The nanobody covered one face of the β-sheet of an HPr family phosphocarrier protein from Clostridium, along with the loops at its edges. This surface mixed exposed hydrophobic side chains with polar groups and accessible backbone.

Target sequence: MIQNYVKINNKTGIHAIPATMITKVAREFEARISMFKSTDYCNACVSTDILSMNLVHGDELLLVAEGYDELQAIEEMKKLIESDFGI

Starting nanobody: QVQLQESGGGLVQPGGSLRLSCSASGSISSFIIMGWYRQALGKQRELVANIWSGGYTEYIDSVKGRFTISRDNAKNMVYLQMNSLKPEDTAVYFCNAIGFSDDDRYALDQYWGQGTQVTVSS

Folding the sequences together gives this model.
Amino acid sequence: MIQNYVKINNKTGIHAIPATMITKVAREFEARISMFKSTDYCNACVSTDILSMNLVHGDELLLVAEGYDELQAIEEMKKLIESDFGI
Amino acid sequence: QVQLQESGGGLVQPGGSLRLSCSASGSISSFIIMGWYRQALGKQRELVANIWSGGYTEYIDSVKGRFTISRDNAKNMVYLQMNSLKPEDTAVYFCNAIGFSDDDRYALDQYWGQGTQVTVSS
């Protein structure tokens, strides 16, 4: 199990399109992936859970992964989450 | 089924110290977060401290510098060392854990202990 901090750099935050992109990438890994903002948390494979966190530009999250590919999962998820989602 | 059990609560004078302990029926290394919450009479349950599997800790401002959360994976214990106790710290303290669900790959499970009373009074 490994973890890393990520920051929401997308100016419009995490709305339906970024949330769907997050779930699609998260589901490509064997590792289980979660995101934490203090006491709020979600599974990264569930777009409705991601949306319920109301993540906005500048928010910091703890990204947690557990599985045989957890290192690759953290690296790819961090790259995606800190991106502009091609929007 | 994960079960959490707190111990170490009691009555203490202002300025005193207590150490709360939490044991789990499963390995604590499997949890993403373990932590302590408290609930004073007539108030909502509030976070006190969290510790993540990677060793990151979080405290509410009112306990910073006085309370220390720690985990010991070998003993399968989470601790809350409470120093310089104040009457305002009087509450029931609950152990909390969050982990990946064994039954649903897309879920996290949250577990609570039954609580231990801490009373700070002269």
């Amino acid at each position: 199990m490994i973890q890393n901090y990520v920051k929401i750099n997308n100016k419009t935050g995490i709305h339906a399109i970024p949330a769907t992109m997050i779930t699609k990438v998260a589901r490509e890994f064997e590792a289980r992936i979660s995101m934490f903002k203090s006491t709020d948390y979600c599974n990264a494979c569930v777009s409705t859970d991601i949306l319920s966190m109301n993540l906005v530009h500048g928010d910091e999250l703890l990204l947690v992964a557990e599985g045989y590919d957890e290192l690759q999962a953290i690296e790819e998820m961090k790259k995606l989450i800190e991106s502009d989602f091609g929007i | 089924q994960v079960q959490l059990q707190e111990s170490g609560g009691g009555l203490v004078q202002p300025g005193g110290s207590l150490r709360l302990s939490c044991s789990a029926s499963g390995s604590i290394s499997s949890f993403i977060i373990m932590g302590w919450y408290r609930q004073a009479l007539g108030k909502q349950r509030e976070l006190v401290a969290n510790i993540w599997s990677g060793g990151y800790t979080e405290y509410i401002d009112s306990v910073k510098g006085r309370f220390t959360i720690s985990r010991d994976n070998a003993k399968n214990m989470v601790y809350l060392q409470m120093n310089s106790l104040k009457p305002e710290d009087t509450a029931v303290y609950f152990c909390n854990a969050i982990g990946f669900s064994d039954d649903d790959r897309y879920a996290l499970d949250q577990y609570w202990g039954q609580g231990t009373q801490v009373t700070v009074s002269s």

Numbering runs sequentially along each chain and follows no antibody scheme. All structures and binding outcomes here were computed, and none was measured.

At the start, the binder's CDR1 lay against target Met1, Phe36 and Val64, while CDR2 met Gln3, Tyr5 and Leu62. CDR3 spread across target residues 29 to 46. Each step altered the parent sequence, meaning the best design up to that point.

## Step 1: positions 31, 53 and 100

The variant with Phe31 to Tyr, Ser53 to Arg and Phe100 to Pro was predicted to bind far worse than the parent sequence. It had no reliable docked model. Binder Phe100 had covered target Met1, Arg32, Ile33, Ser34 and Glu66, whereas Ser53 hydrogen-bonded to Gln3 and Phe31 only grazed Met1. Proline removes the aromatic ring and constrains the backbone, making it a plausible culprit.

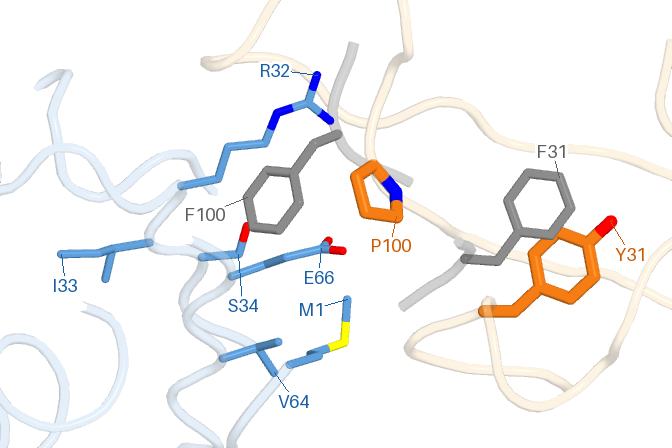
Binder Phe100 to Pro and Phe31 to Tyr near target Met1, Arg32 and Ser34, with old side chains gray, new ones orange and target residues blue. In every panel, a dashed line is a polar contact in that particular model; the text counts only contacts that most of the models share.

## Step 2: positions 54 and 108

Gly54 to Ser with Leu108 to Met gave a predicted improvement in binding, and both were carried forward. Binder Gly54 had hydrogen-bonded to target Gln3 through its backbone, and serine both bonded to and packed against that residue. Flexible Met108 kept leucine's partners, target Ser34, Phe36, Tyr41 and Asn43. Either substitution could have helped, although binder Ser53 and Glu58 lost hydrogen bonds.

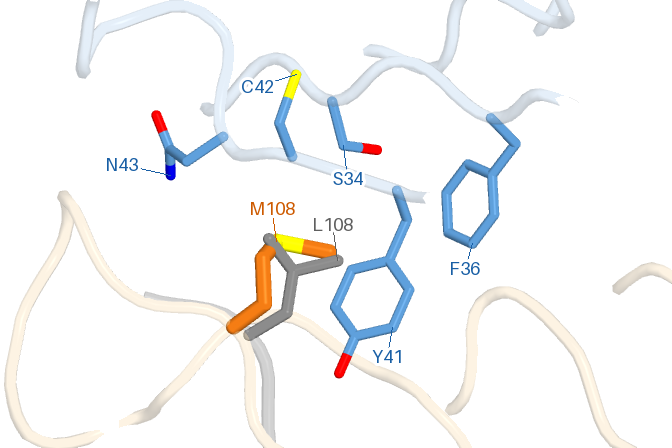
Binder Leu108 to Met among target Ser34, Phe36, Tyr41 and Asn43.

## Step 3: positions 98 and 105

Ile98 to Leu with Arg105 to Lys was computed to reduce affinity sharply. No dependable complex emerged. Binder Ile98 had rested on target Phe36 and Tyr41, and Arg105 had hydrogen-bonded to the backbone of target Phe29, Glu30 and Ala31. Lysine keeps the charge but lacks arginine's broad array of donors, which may have mattered, as might leucine's different branching.

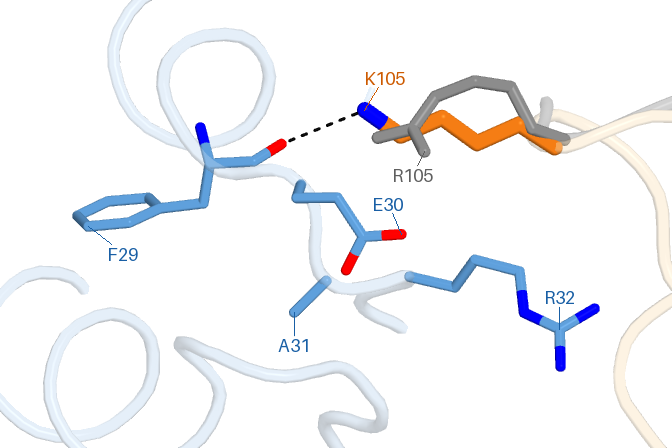
Binder Arg105 to Lys beside target Phe29, Glu30, Ala31 and Arg32.

## Step 4: positions 52, 100 and 105

Given Trp52 to Phe, Phe100 to Tyr and Arg105 to Tyr, binding was expected to fall far short of the parent sequence. The binder's placement was uncertain. Its positions 52 and 100, previously on target Leu62 and residues 32 to 34, stayed aromatic. The more drastic change was at 105, where tyrosine probably could not reproduce arginine's bonds to the target loop.

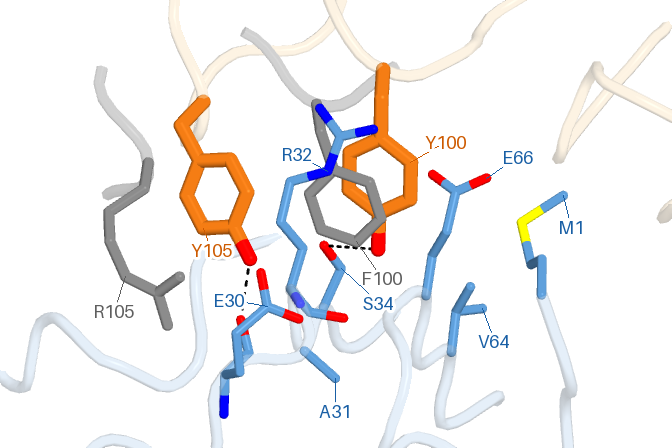
Binder Phe100 to Tyr and Arg105 to Tyr near target Glu30, Ala31, Arg32 and Ser34.

## Step 5: positions 53, 56 and 110

Introducing Ser53 to Arg, Tyr56 to Phe and Gln110 to Arg greatly lowered predicted binding. Yet binder Arg53 gained packing on target Met1 and a salt bridge with Glu66, while Arg110 kept the contact with target Tyr41 and bonded to the backbone of Thr39. Binder Phe56 loosened on target Tyr5, and Ser54 stopped packing against Gln3. These mixed changes did not explain so large a drop.

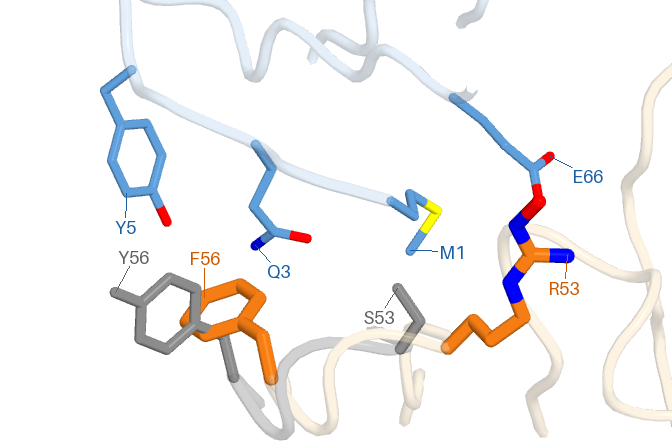
Binder Ser53 to Arg and Tyr56 to Phe beside target Met1, Gln3, Tyr5 and Glu66.

## Step 6: positions 52, 100 and 107

The variant carrying Trp52 to Met, Phe100 to Ala and Ala107 to Leu was modelled as a much weaker binder. It found no convincing position on the target. It had given up the rings that covered target Leu62 and the Arg32 to Ser34 strand, and added bulk where binder Ala107 had just brushed target Asn43. Lost aromatic packing seemed the likeliest cause.

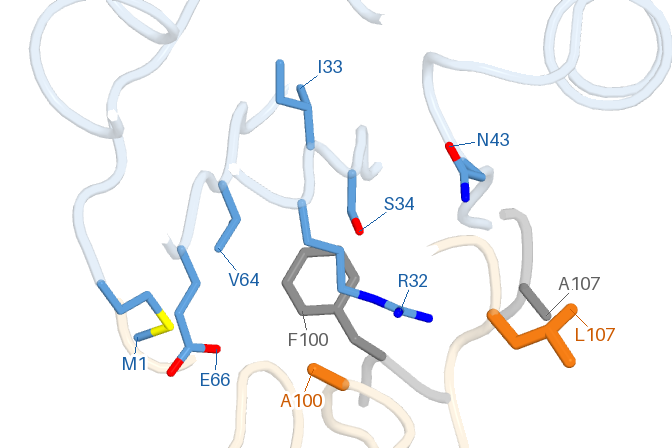
Binder Phe100 to Ala and Ala107 to Leu near target Arg32, Ile33, Ser34 and Asn43.

## Step 7: positions 105 and 108

Arg105 to Tyr with Met108 to Leu was a large predicted regression from the parent sequence. The complex could not be modelled with confidence. Leucine at binder position 108 had fitted against target Phe36 and Tyr41 in the starting design, so suspicion fell mainly on losing Arg105 and its hydrogen bonds to the target backbone.

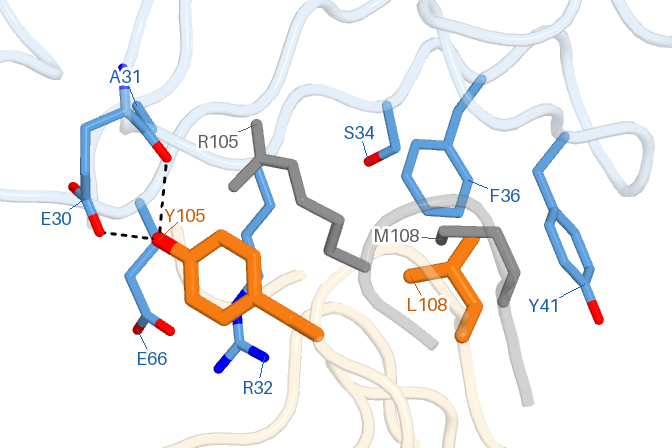
Binder Arg105 to Tyr and Met108 to Leu near target Glu30, Ala31, Phe36 and Tyr41.

## Step 8: positions 33, 56 and 103

Ile33 to Val, Tyr56 to Phe and Asp103 to Glu together enhanced computed affinity greatly, giving a new parent sequence. The contacts offered little explanation. Binder Val33 packed on target Phe36 as isoleucine had, Phe56 only skimmed target Gln3 and Tyr5, and binder position 103 had no persistent contact before or after. A subtle change in loop shape was possible, but no single substitution could be credited.

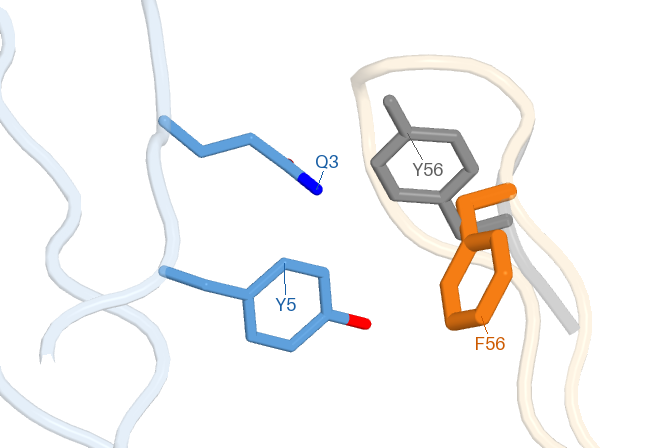
Binder Tyr56 to Phe beside target Gln3 and Tyr5.

## Step 9: positions 98 and 105

With Ile98 to Phe and Arg105 to His, the variant was expected to bind far less well than the parent sequence. Its docking was unresolved. A ring at binder position 98 may have crowded target Phe36 and Tyr41. Histidine, shorter than arginine and mostly uncharged, was also an unlikely partner for the backbone of target residues 29 to 31.

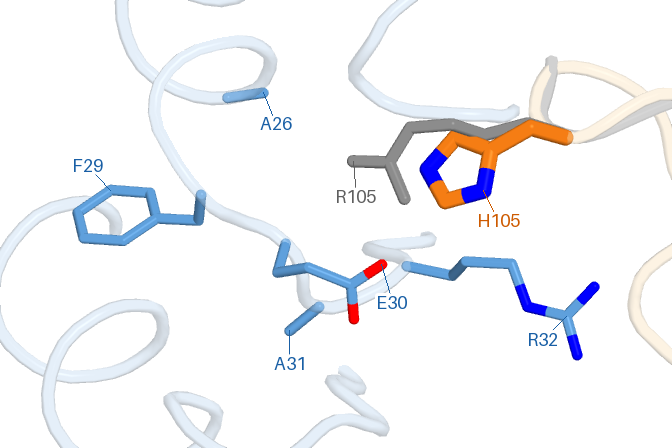
Binder Arg105 to His near target Phe29, Glu30, Ala31 and Arg32.

## Step 10: positions 32, 102 and 106

Making Ile32 to His, Asp102 to Thr and Tyr106 to Phe cut predicted binding steeply. Binder His32 retained packing on target Met1, Phe36 and Val64 and added a hydrogen bond to Ser34, while Thr102 lost a faint contact with target Arg32. Binder Phe106 kept target Cys45 but exchanged Val46 for Arg27, and Arg105 released the backbone of target Ala31. CDR2 gained hydrogen bonds, so the cause was unclear, though burying polar histidine on a hydrophobic patch may have been costly.

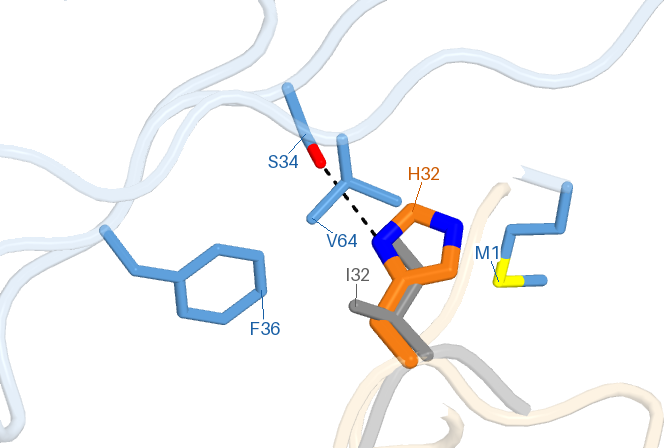
Binder Ile32 to His among target Met1, Ser34, Phe36 and Val64.

## Step 11: positions 53, 105 and 108

The Ser53 to Ala, Arg105 to Glu and Met108 to Trp variant bound far worse in the prediction. No trustworthy arrangement was found. Binder Ser53 had made little contact, but glutamate at 105 would offer a negative charge to target backbone carbonyls that need donors. Tryptophan may also have been too bulky for methionine's place against target Phe36 and Tyr41.

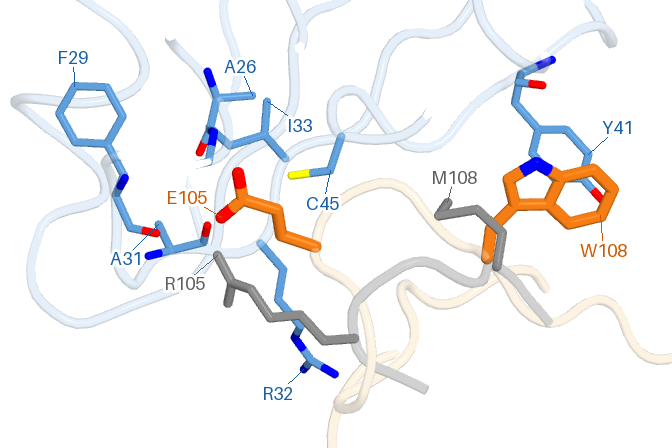
Binder Met108 to Trp and Arg105 to Glu, laid onto the earlier design's pose, near target Phe29, Ala31, Arg32 and Tyr41.

## Step 12: positions 31, 32 and 108

Phe31 to Ile, Ile32 to Val and Met108 to Asp amounted to a major setback in predicted binding. The modelling settled on no clear complex. Binder Phe31 had been peripheral, while valine shortened the side chain covering target Met1, Phe36 and Val64. Aspartate at binder position 108 looked most damaging, since it would bury a charge beside the target's aromatic rings.

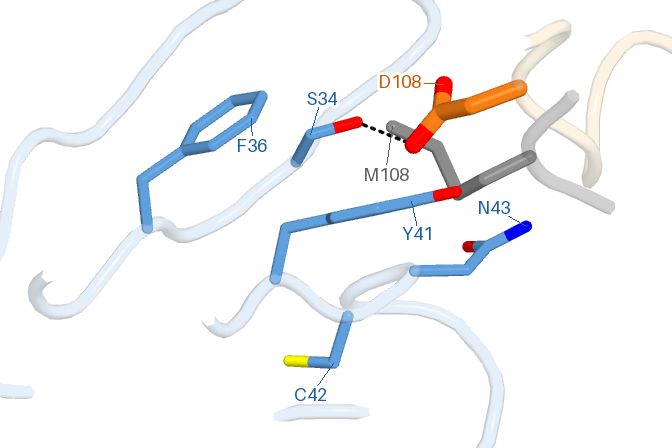
Binder Met108 to Asp among target Ser34, Phe36, Tyr41 and Asn43.

## Step 13: positions 53 and 98

Ser53 to Ile with Ile98 to Tyr was predicted to weaken affinity severely. The binder could not be placed reliably. Its Ser53 had only lightly touched target Met1 and Gln3, whereas Ile98 had packed on Phe36 and Tyr41. Tyrosine may have fitted poorly there, although a branched side chain at 53 could also have interfered.

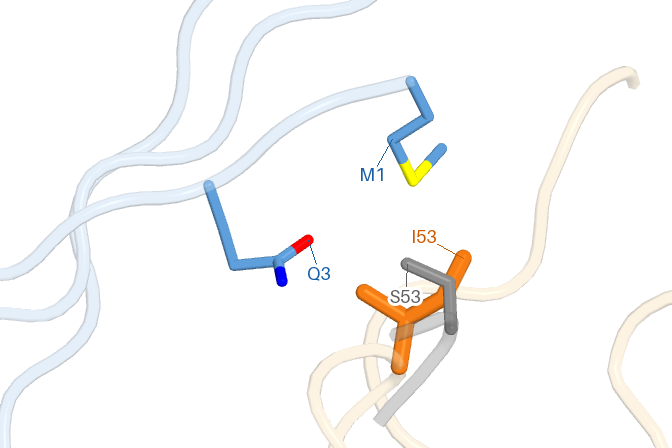
Binder Ser53 to Ile beside target Met1 and Gln3.

## Step 14: positions 54 and 100

Given Ser54 to Pro and Phe100 to Leu, expected binding fell well below that of the parent sequence. Binder Pro54 still packed on target Gln3 but lost the hydrogen bond. Leu100 held target Arg32 while losing Ile33 and Ser34, suggesting that a flat ring covered this strand better. The backbones of binder Asp104 and Arg105 gained bonds to target Arg32, but the two arginines' positive charges came close together.

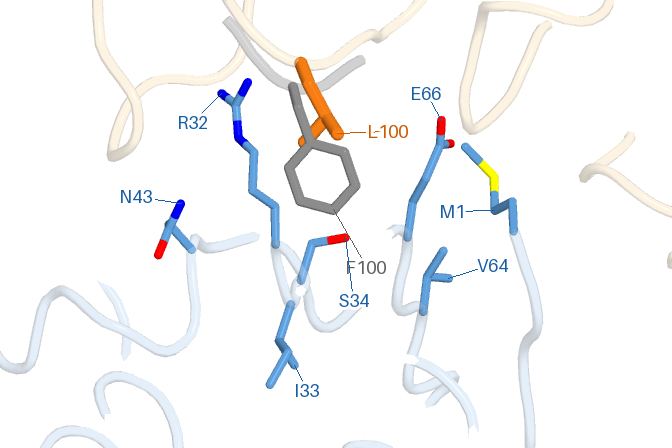
Binder Phe100 to Leu near target Arg32, Ile33 and Ser34.

## Step 15: positions 54, 56 and 98

Introducing Ser54 to Leu, Phe56 to Glu and Ile98 to Asn lowered computed binding drastically. No credible docked structure resulted. Leucine could not supply serine's side-chain bond to target Gln3, glutamate put a charge near target Tyr5, and asparagine offered a polar group to Phe36 and Tyr41. Any of these could have contributed.

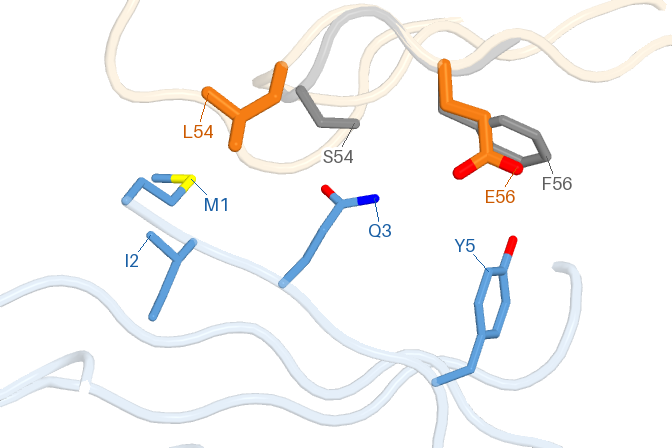
Binder Phe56 to Glu and Ser54 to Leu, laid onto the earlier design's pose, near target Gln3 and Tyr5.

## Step 16: positions 56, 98 and 106

The variant with Phe56 to Asn, Ile98 to Gly and Tyr106 to Gly was predicted to bind much more weakly. Binder Gly98 and Gly106 made backbone hydrogen bonds to target Tyr41 and Asn43, but the side-chain packing on Phe36, Tyr41, Cys45 and Val46 at these positions was gone. Binder Asn56 only grazed target Gln3, and Ser54 lost hold of it. The new bonds apparently could not repay the lost packing and added flexibility.

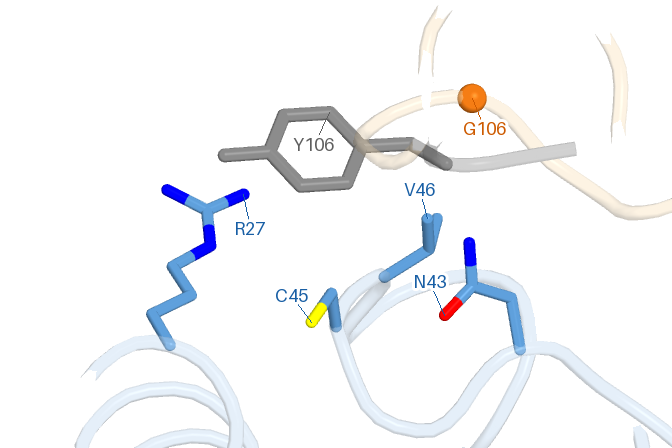
Binder Tyr106 to Gly near target Arg27, Asn43, Cys45 and Val46.

## Step 17: positions 52, 53 and 100

Trp52 to Phe, Ser53 to Arg and Phe100 to Tyr improved predicted binding over the parent sequence, and all were kept. Binder Phe52 added target Val64 to its contacts with Phe36 and Leu62, as binder Ile32 withdrew from Val64. Arg53 packed on target Met1 and formed a salt bridge with Glu66. Tyr100 gave up target Ile33 but still covered Arg32 and Ser34, now hydrogen-bonding to the backbone of Arg32 and to Ser34. Binder Phe56 also settled onto target Gln3 and Leu62.

Each substitution had appeared in a losing combination. In hindsight, that pointed toward Pro100 in step 1, Tyr105 in step 4 and Arg110 in step 5, although the surrounding sequences differed.

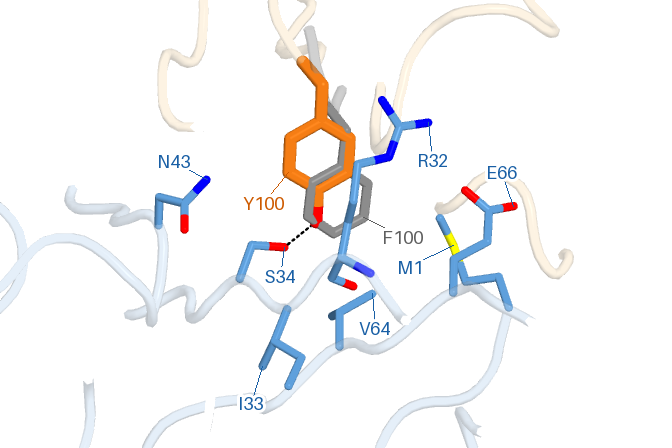
Binder Phe100 to Tyr near target Arg32, Ile33, Ser34 and Glu66.

## The resulting design

The best design came from step 17 and included the substitutions from steps 2 and 8. Its interface was modelled with confidence, and it was predicted to bind far better than the starting nanobody.

Final nanobody: QVQLQESGGGLVQPGGSLRLSCSASGSISSFIVMGWYRQALGKQRELVANIFRSGFTEYIDSVKGRFTISRDNAKNMVYLQMNSLKPEDTAVYFCNAIGYSDEDRYAMDQYWGQGTQVTVSS

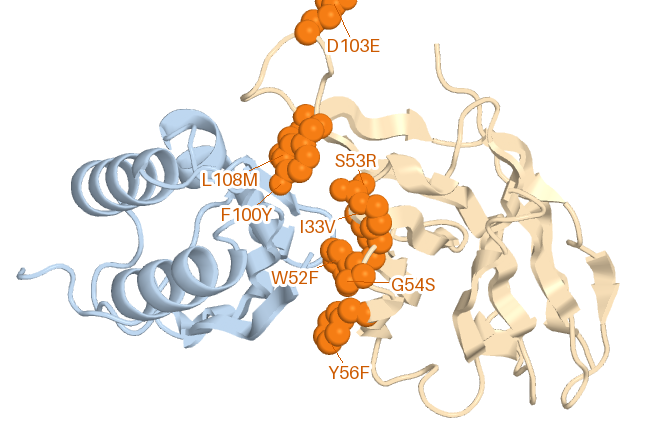
The final complex, with the target pale blue, the binder pale orange and side chains that differ from the start shown as orange spheres.

## What the target wanted

The predictions favored hydrophobic cover for the sheet. Binder Ile32, Val33, Phe52 and Ile98 surrounded target Phe36, Ile98 and Met108 lay against Tyr41, and Tyr106 covered Cys45 and Val46. Binder position 100 suited an aromatic ring over target Arg32 and Ser34, with tyrosine adding hydrogen bonds.

At the edges, the favored binder residues were Ser54 for bonding to target Gln3, Phe56 for packing near Tyr5, Arg53 for pairing with Glu66, and Arg105 for the backbone around Glu30. Every variant that replaced binder Arg105 or Ile98 was predicted to bind far worse, even with conservative replacements.

The predictions therefore argued against altering those two residues, removing the ring at binder position 100, or putting polar or charged groups on the hydrophobic patch. Extra hydrogen bonds alone did not ensure a gain. Because substitutions always came in groups, these preferences remained inferences about individual positions.